Designing a minibinder for a mycobacterial NYN domain

A tyrosine, able both to pack and to hydrogen-bond, marks this site on an NYN domain-containing protein from Mycobacteriaceae. It shares a helix with two leucines, beside a strand. All structures and effects described here were computed from modelled interfaces, and none was measured.

Target: MRTKGLKARTVHLVDLENVVGSGHVTELAARRVRAVYMGTGVVAPDDHVIVGVSHHNLLAAGYGWPDAGLRVRSGADGADLVLQEVMTTENLEGRFGAAILVTGDGGFAHSVAALTGRGLPLGVIAPKGRLSAALRLAASAAREIAFTPGVNTSWSA

Starting binder: MENMTYEEKFQELAQLIFRAFKKNLSKGDREKIDKAAEIFMKSGDGGIKDFLEALKILQDVLDSN

The two are predicted to dock like this:
Amino acid sequence: MRTKGLKARTVHLVDLENVVGSGHVTELAARRVRAVYMGTGVVAPDDHVIVGVSHHNLLAAGYGWPDAGLRVRSGADGADLVLQEVMTTENLEGRFGAAILVTGDGGFAHSVAALTGRGLPLGVIAPKGRLSAALRLAASAAREIAFTPGVNTSWSA
Amino acid sequence: MENMTYEEKFQELAQLIFRAFKKNLSKGDREKIDKAAEIFMKSGDGGIKDFLEALKILQDVLDSN
């Protein structure tokens, strides 16, 4: 029997509307974001991907990223609220060894700081050119990638 | 059930839709899912009639798979 060491699984929290850059998400846009993000290689086989959207983008996200755990909430700020609810209520620090938050929105900075304060290292991946200063300061590491065709990506910490 | 808020009704329908996403969906099944979402979300207030209609459509999709 193979002895299994403690695995540091990563949870990925994707703010799909922010990454697309629109409050309206098409199925195609969701598929493209998924293809880019999965193509980075940052998602390991044991990792968990959670995609958060507002209610009017439920179907586009579900059809475009069917292998993600979806979180959806009604209201204009539903995506932000539901992902922050995940960060506060789902015991991520007890279930995972790291987190990656995929957004540029500085509104997450308090939730990021709180989660890292509970002992979960958290990296941020933002769309190129759209990483807020607050989020860069709150995260353990930050990276920008291009979610549009033809733009290379790089890490910065 | 008759005292459910809009959000509670929405979350119940969303869970059925999430279960449907895990199946191989025919074009017909997908059209039913789209219709159910339209019925409930387009009304804006999520009345009990729209909720029950959407629920029945989604249950039919789940039962057919």

The 65-residue binder began with its first helix against the target's L58, L59 and strand L70–R73, and its second against the target's L59, Y63 and E27. Every swap was in the binder, and each mutant was made from and compared with the best design so far.

Mutant 1. Q11→L/R30→H changed a helix 1 glutamine that hydrogen-bonded to the target's V72 backbone, and a helix 2 arginine that paired with its E27 and lay against Y63. Predicted affinity decreased sharply, and no reliable pose emerged. Leucine's side chain cannot hydrogen-bond, and histidine is short and mostly neutral, so either swap could have been responsible.

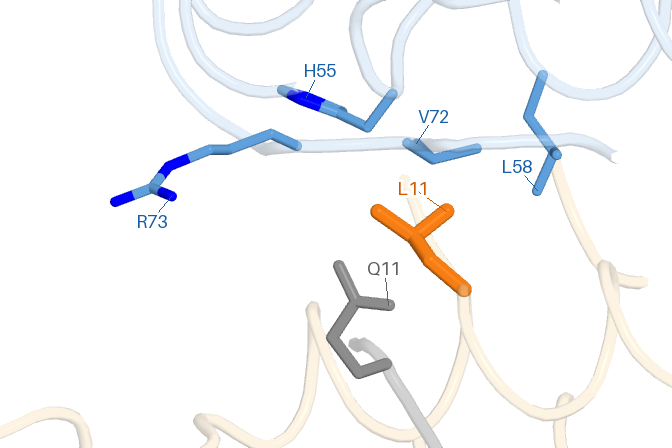
Q11→L near target H55, L58, V72 and R73, with the old side chain gray, the new one orange and target residues blue. In every panel, a dashed line is a polar contact in that particular model; only those that persist from model to model count as bonds in the text.

Mutant 2. I33→K replaced a helix 2 residue that grazed the target's L59 and Y63. The predicted effect was negative, with the binder's placement uncertain. A charge may have been poorly accommodated beside these largely nonpolar side chains.

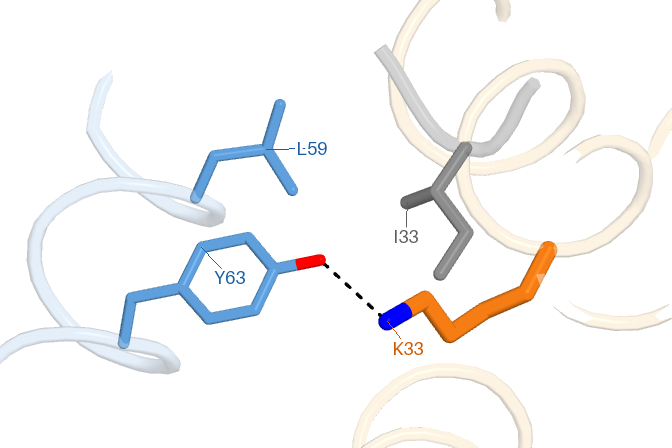
I33→K beside target L59 and Y63.

Mutant 3. E7→S/R30→E altered the helix 1 glutamate that hydrogen-bonded to the target's S74, along with the arginine paired with its E27. Predicted affinity fell, and the pose was unresolved. Serine may have been too short, or the new glutamate may have repelled E27.

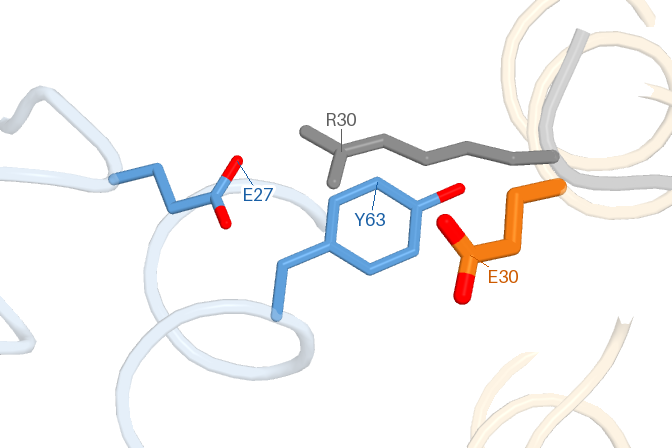
R30→E laid onto the earlier pose, with target E27 and Y63.

Mutant 4. E7→G removed the side chain that bonded to the target's S74 and its backbone. The predicted effect was strongly negative, leaving no dependable pose. Glycine probably forfeited those bonds and may have loosened the helix.

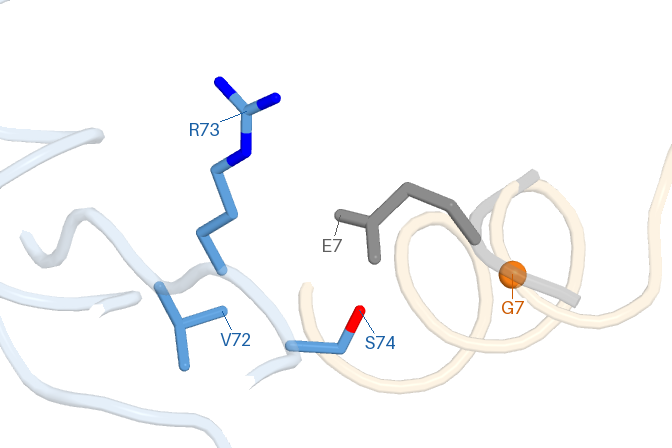
E7→G laid onto the earlier pose, with target V72, R73 and S74.

Mutant 5. A14→W/F18→I changed two helix 1 residues: the alanine brushed the target's L58 and V72, while the phenylalanine covered both and L70. Predicted affinity decreased, and docking was uncertain. Tryptophan may have crowded the patch, or isoleucine left it underfilled.

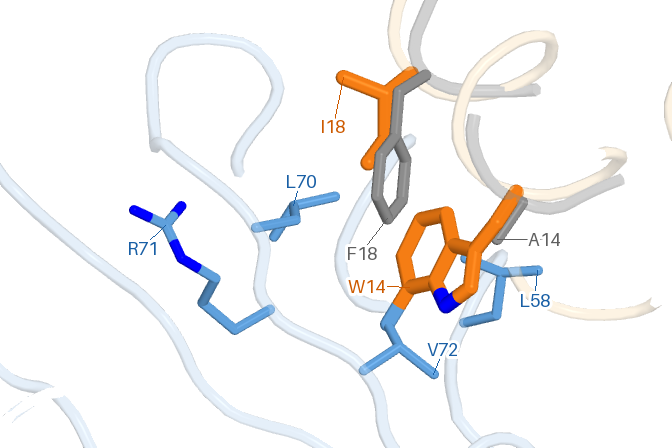
A14→W/F18→I with target L58, L70, R71 and V72.

Mutant 6. F10→K/F21→M replaced two helix 1 rings, the first against the target's H55, L58 and V72, the second against its L59, G62, Y63 and L70. Predicted affinity was essentially unchanged, and the starting design stayed. In a shifted pose, K10 hydrogen-bonded to target S74, and M21 kept the old contacts except L70. Binder Q15, F18 and F40 gained contacts with the target's L70 backbone, G62 and H55, respectively, perhaps offsetting the lost packing.

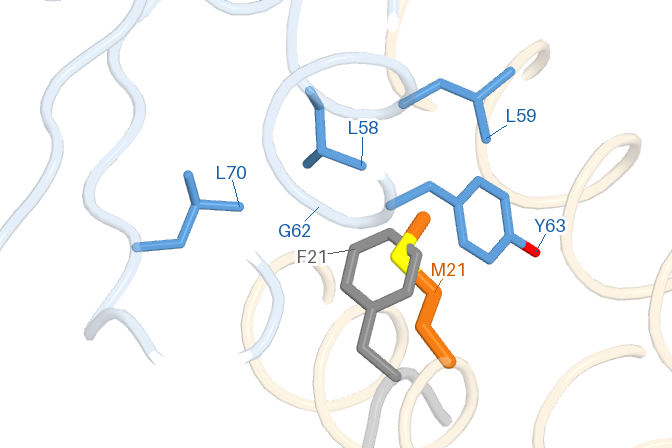
F21→M with target L58, L59, G62, Y63 and L70.

Mutant 7. R30→T/M41→L exchanged the partner of the target's E27 and a helix 2 methionine that just reached its H55. The effect on predicted affinity was negative, and no clear pose formed. Threonine cannot make the salt bridge, a plausible cause, though the leucine may have contributed.

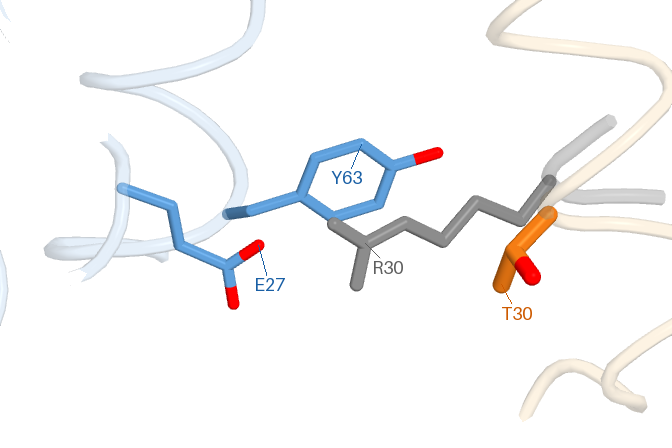
R30→T with target E27 and Y63.

Mutant 8. E7→S/R30→A shortened the side chains that reached the target's S74, E27 and Y63. A large decrease in predicted affinity followed, without a trustworthy pose. The binder had probably lost polar anchors at both ends of the site.

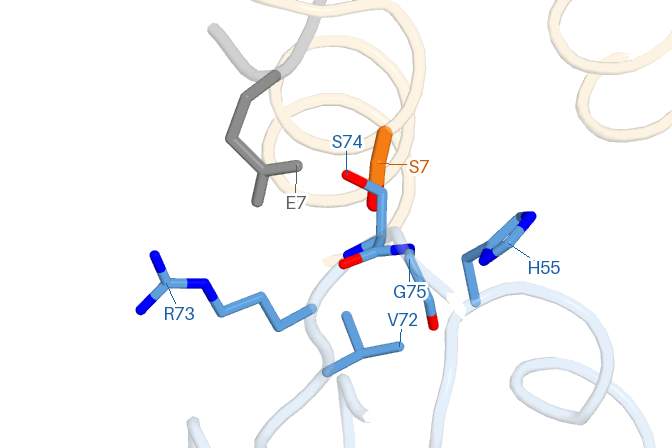
E7→S laid onto the earlier pose, with target H55, V72, R73, S74 and G75.

Mutant 9. G44→K/Q59→E changed a binder loop residue and one in helix 3, neither in sustained contact with the target. Predicted affinity increased, making this the best design so far, and both swaps were carried forward. Neither new side chain engaged the target steadily, so the contacts did not explain the gain.

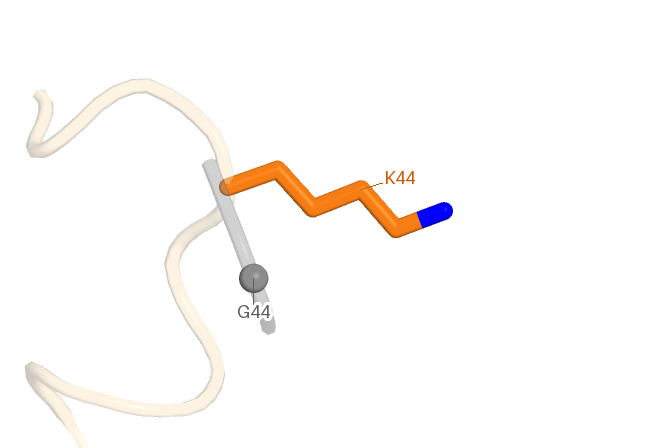
G44→K, with no target residue close enough to draw.

Mutant 10. D34→R replaced a helix 2 aspartate that rested on the target's L59 and hydrogen-bonded to its Y63. The predicted effect was strongly negative, and the pose became indeterminate. Arginine, long and positive, was probably unable to replace a short acceptor for the tyrosine hydroxyl.

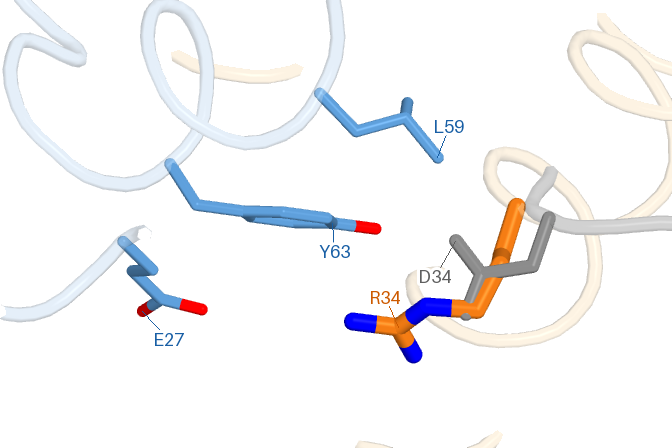
D34→R with target E27, L59 and Y63.

Mutant 11. F10→K/M41→T changed a ring now packed against the target's H55, L58, V72 and R73, and a methionine now against its H55 and L58. Predicted affinity dropped steeply, with no credible pose. Stripping two nonpolar side chains from one patch may have been too much. K10 had been tolerated in mutant 6, so it could not simply be blamed alone.

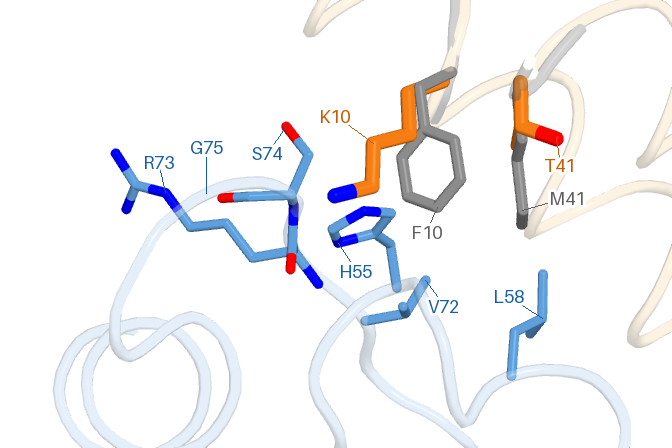
F10→K/M41→T laid onto the earlier pose, with target H55, L58, V72, R73, S74 and G75.

Mutant 12. D34→E lengthened by one carbon the acid that touched the target's L59 and bonded to its Y63. Predicted affinity decreased. E34 still met L59 but lost the hydrogen bond, suggesting, with mutant 10, that reach mattered and negative charge alone was insufficient.

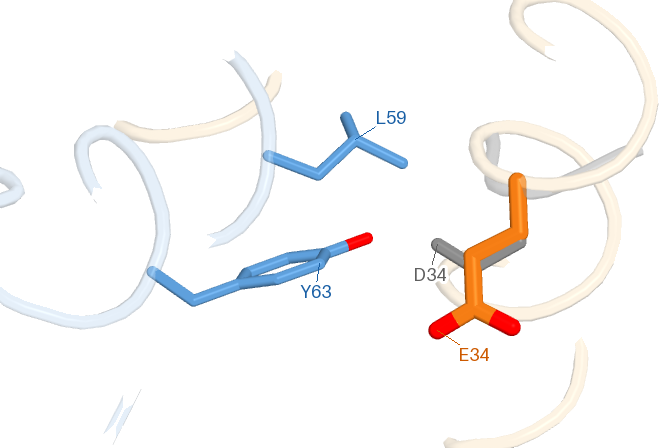
D34→E with target L59 and Y63.

Mutant 13. K22→V replaced a helix 1 lysine with no persistent target contact. The predicted effect was large and negative, and the binder could not be placed reliably. The contacts offered no explanation, although valine's poor fit to helices may have mattered.

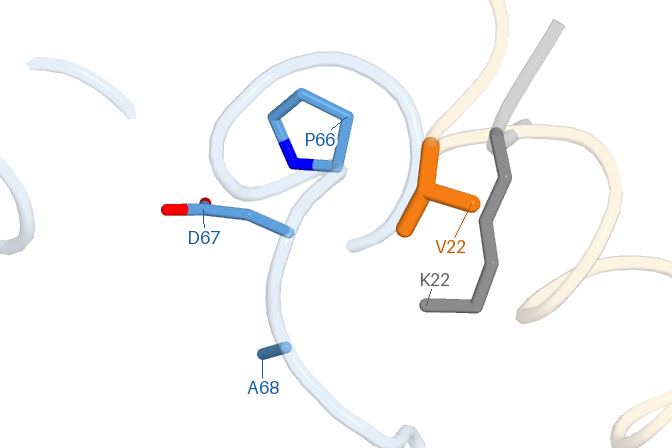
K22→V near target P66, D67 and A68.

Mutant 14. A37→F enlarged a helix 2 side chain that touched the target's L59. Predicted affinity rose greatly, and the swap was kept in the best design so far. F37 spread across target H56, L58 and L59, apparently filling space that alanine had left empty. Binder Y6, I17 and F21 also gained packing on target H55, L59 and L58, respectively.

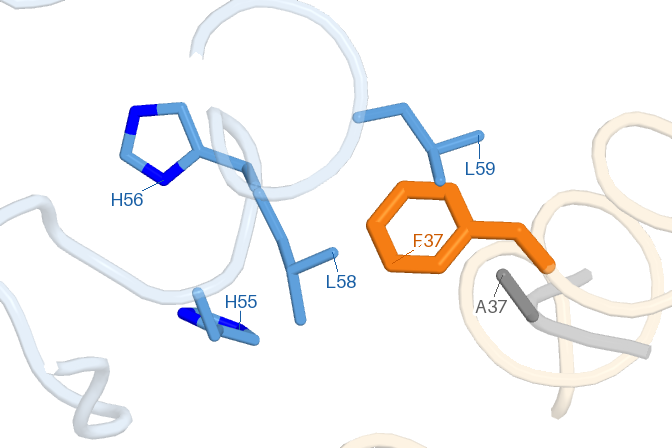
A37→F with target H55, H56, L58 and L59.

Mutant 15. A14→V/I33→K changed two light contacts, the first with the target's L58 and V72, the second with its L59 and Y63. Predicted affinity decreased markedly, and no convincing pose remained. The lysine had already been unfavorable alone. Valine may have added crowding, as suspected for tryptophan, but neither was tried separately.

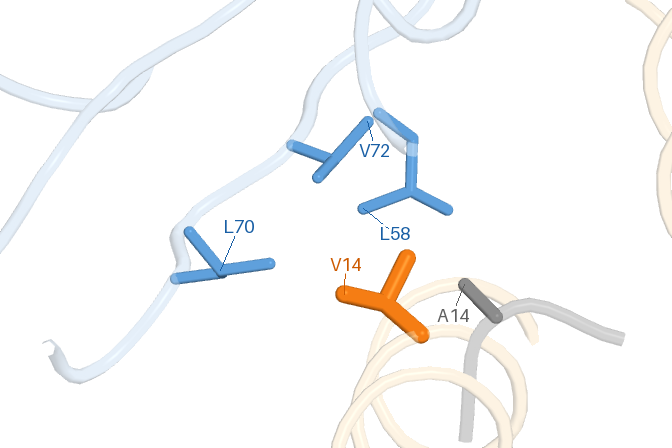
A14→V with target L58, L70 and V72.

Mutant 16. I17→M replaced a helix 1 residue packed against the target's L58 and L59. The predicted effect was positive, and the swap was retained. M17 touched only L58, but binder K22 now hydrogen-bonded to the target's P66 and A68 backbone, and the backbone of binder R30 to target Y63. Binder Y6 lost target H55, and F37 and M41 lost target H56. Flexible methionine may have let the helices settle into these new bonds.

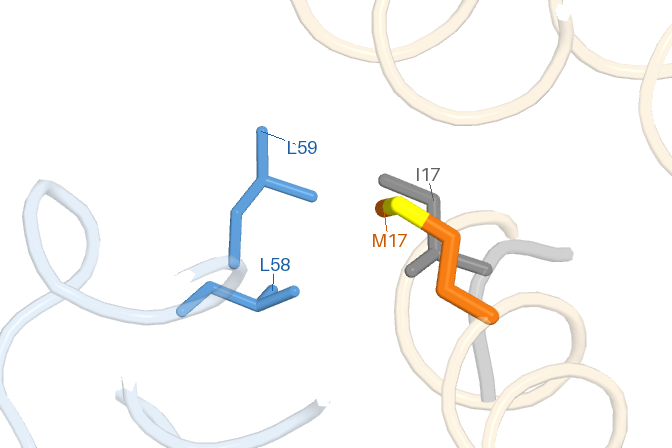
I17→M with target L58 and L59.

Mutant 16 was the best design overall, carrying I17→M/A37→F/G44→K/Q59→E. Its predicted affinity was far above the starting binder's, and its interface was modelled with confidence.

Final binder: MENMTYEEKFQELAQLMFRAFKKNLSKGDREKIDKAFEIFMKSKDGGIKDFLEALKILEDVLDSN

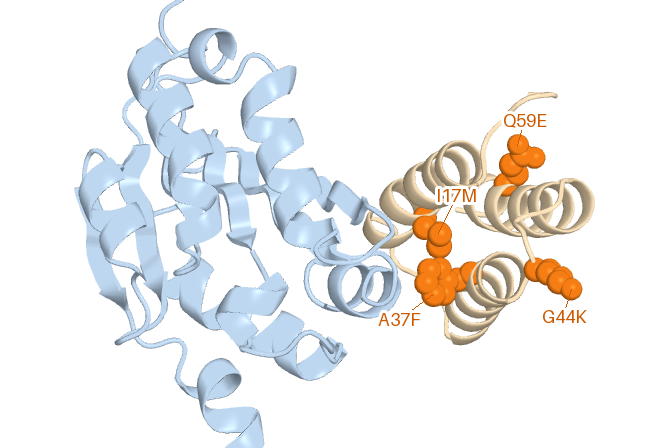
The final complex, with the target pale blue, the binder pale orange and side chains that differ from the start as orange spheres.

The predictions favored broad nonpolar cover of the target's H55, L58, L59, L70 and V72, supplied by binder F10, M17, F18, F21, F37 and M41. The clearest gains came from an aromatic ring at binder position 37 and methionine at 17. Around that core they favored polar side chains of suitable reach: E7 for target S74, Q11 for the V72 backbone, K22 for the P66 and A68 backbone, R30 for E27 and a short D34 for Y63. Support for Q11 and R30 came only from their contacts and from paired swaps, and the benefit of K44 with E59 remained unexplained.

The predictions argued against glycine at binder position 7, valine at 22, lysine at 33 and longer side chains at 34. More tentatively, they discouraged added bulk at 14, giving up the arginine at 30, and making 10 and 41 polar together.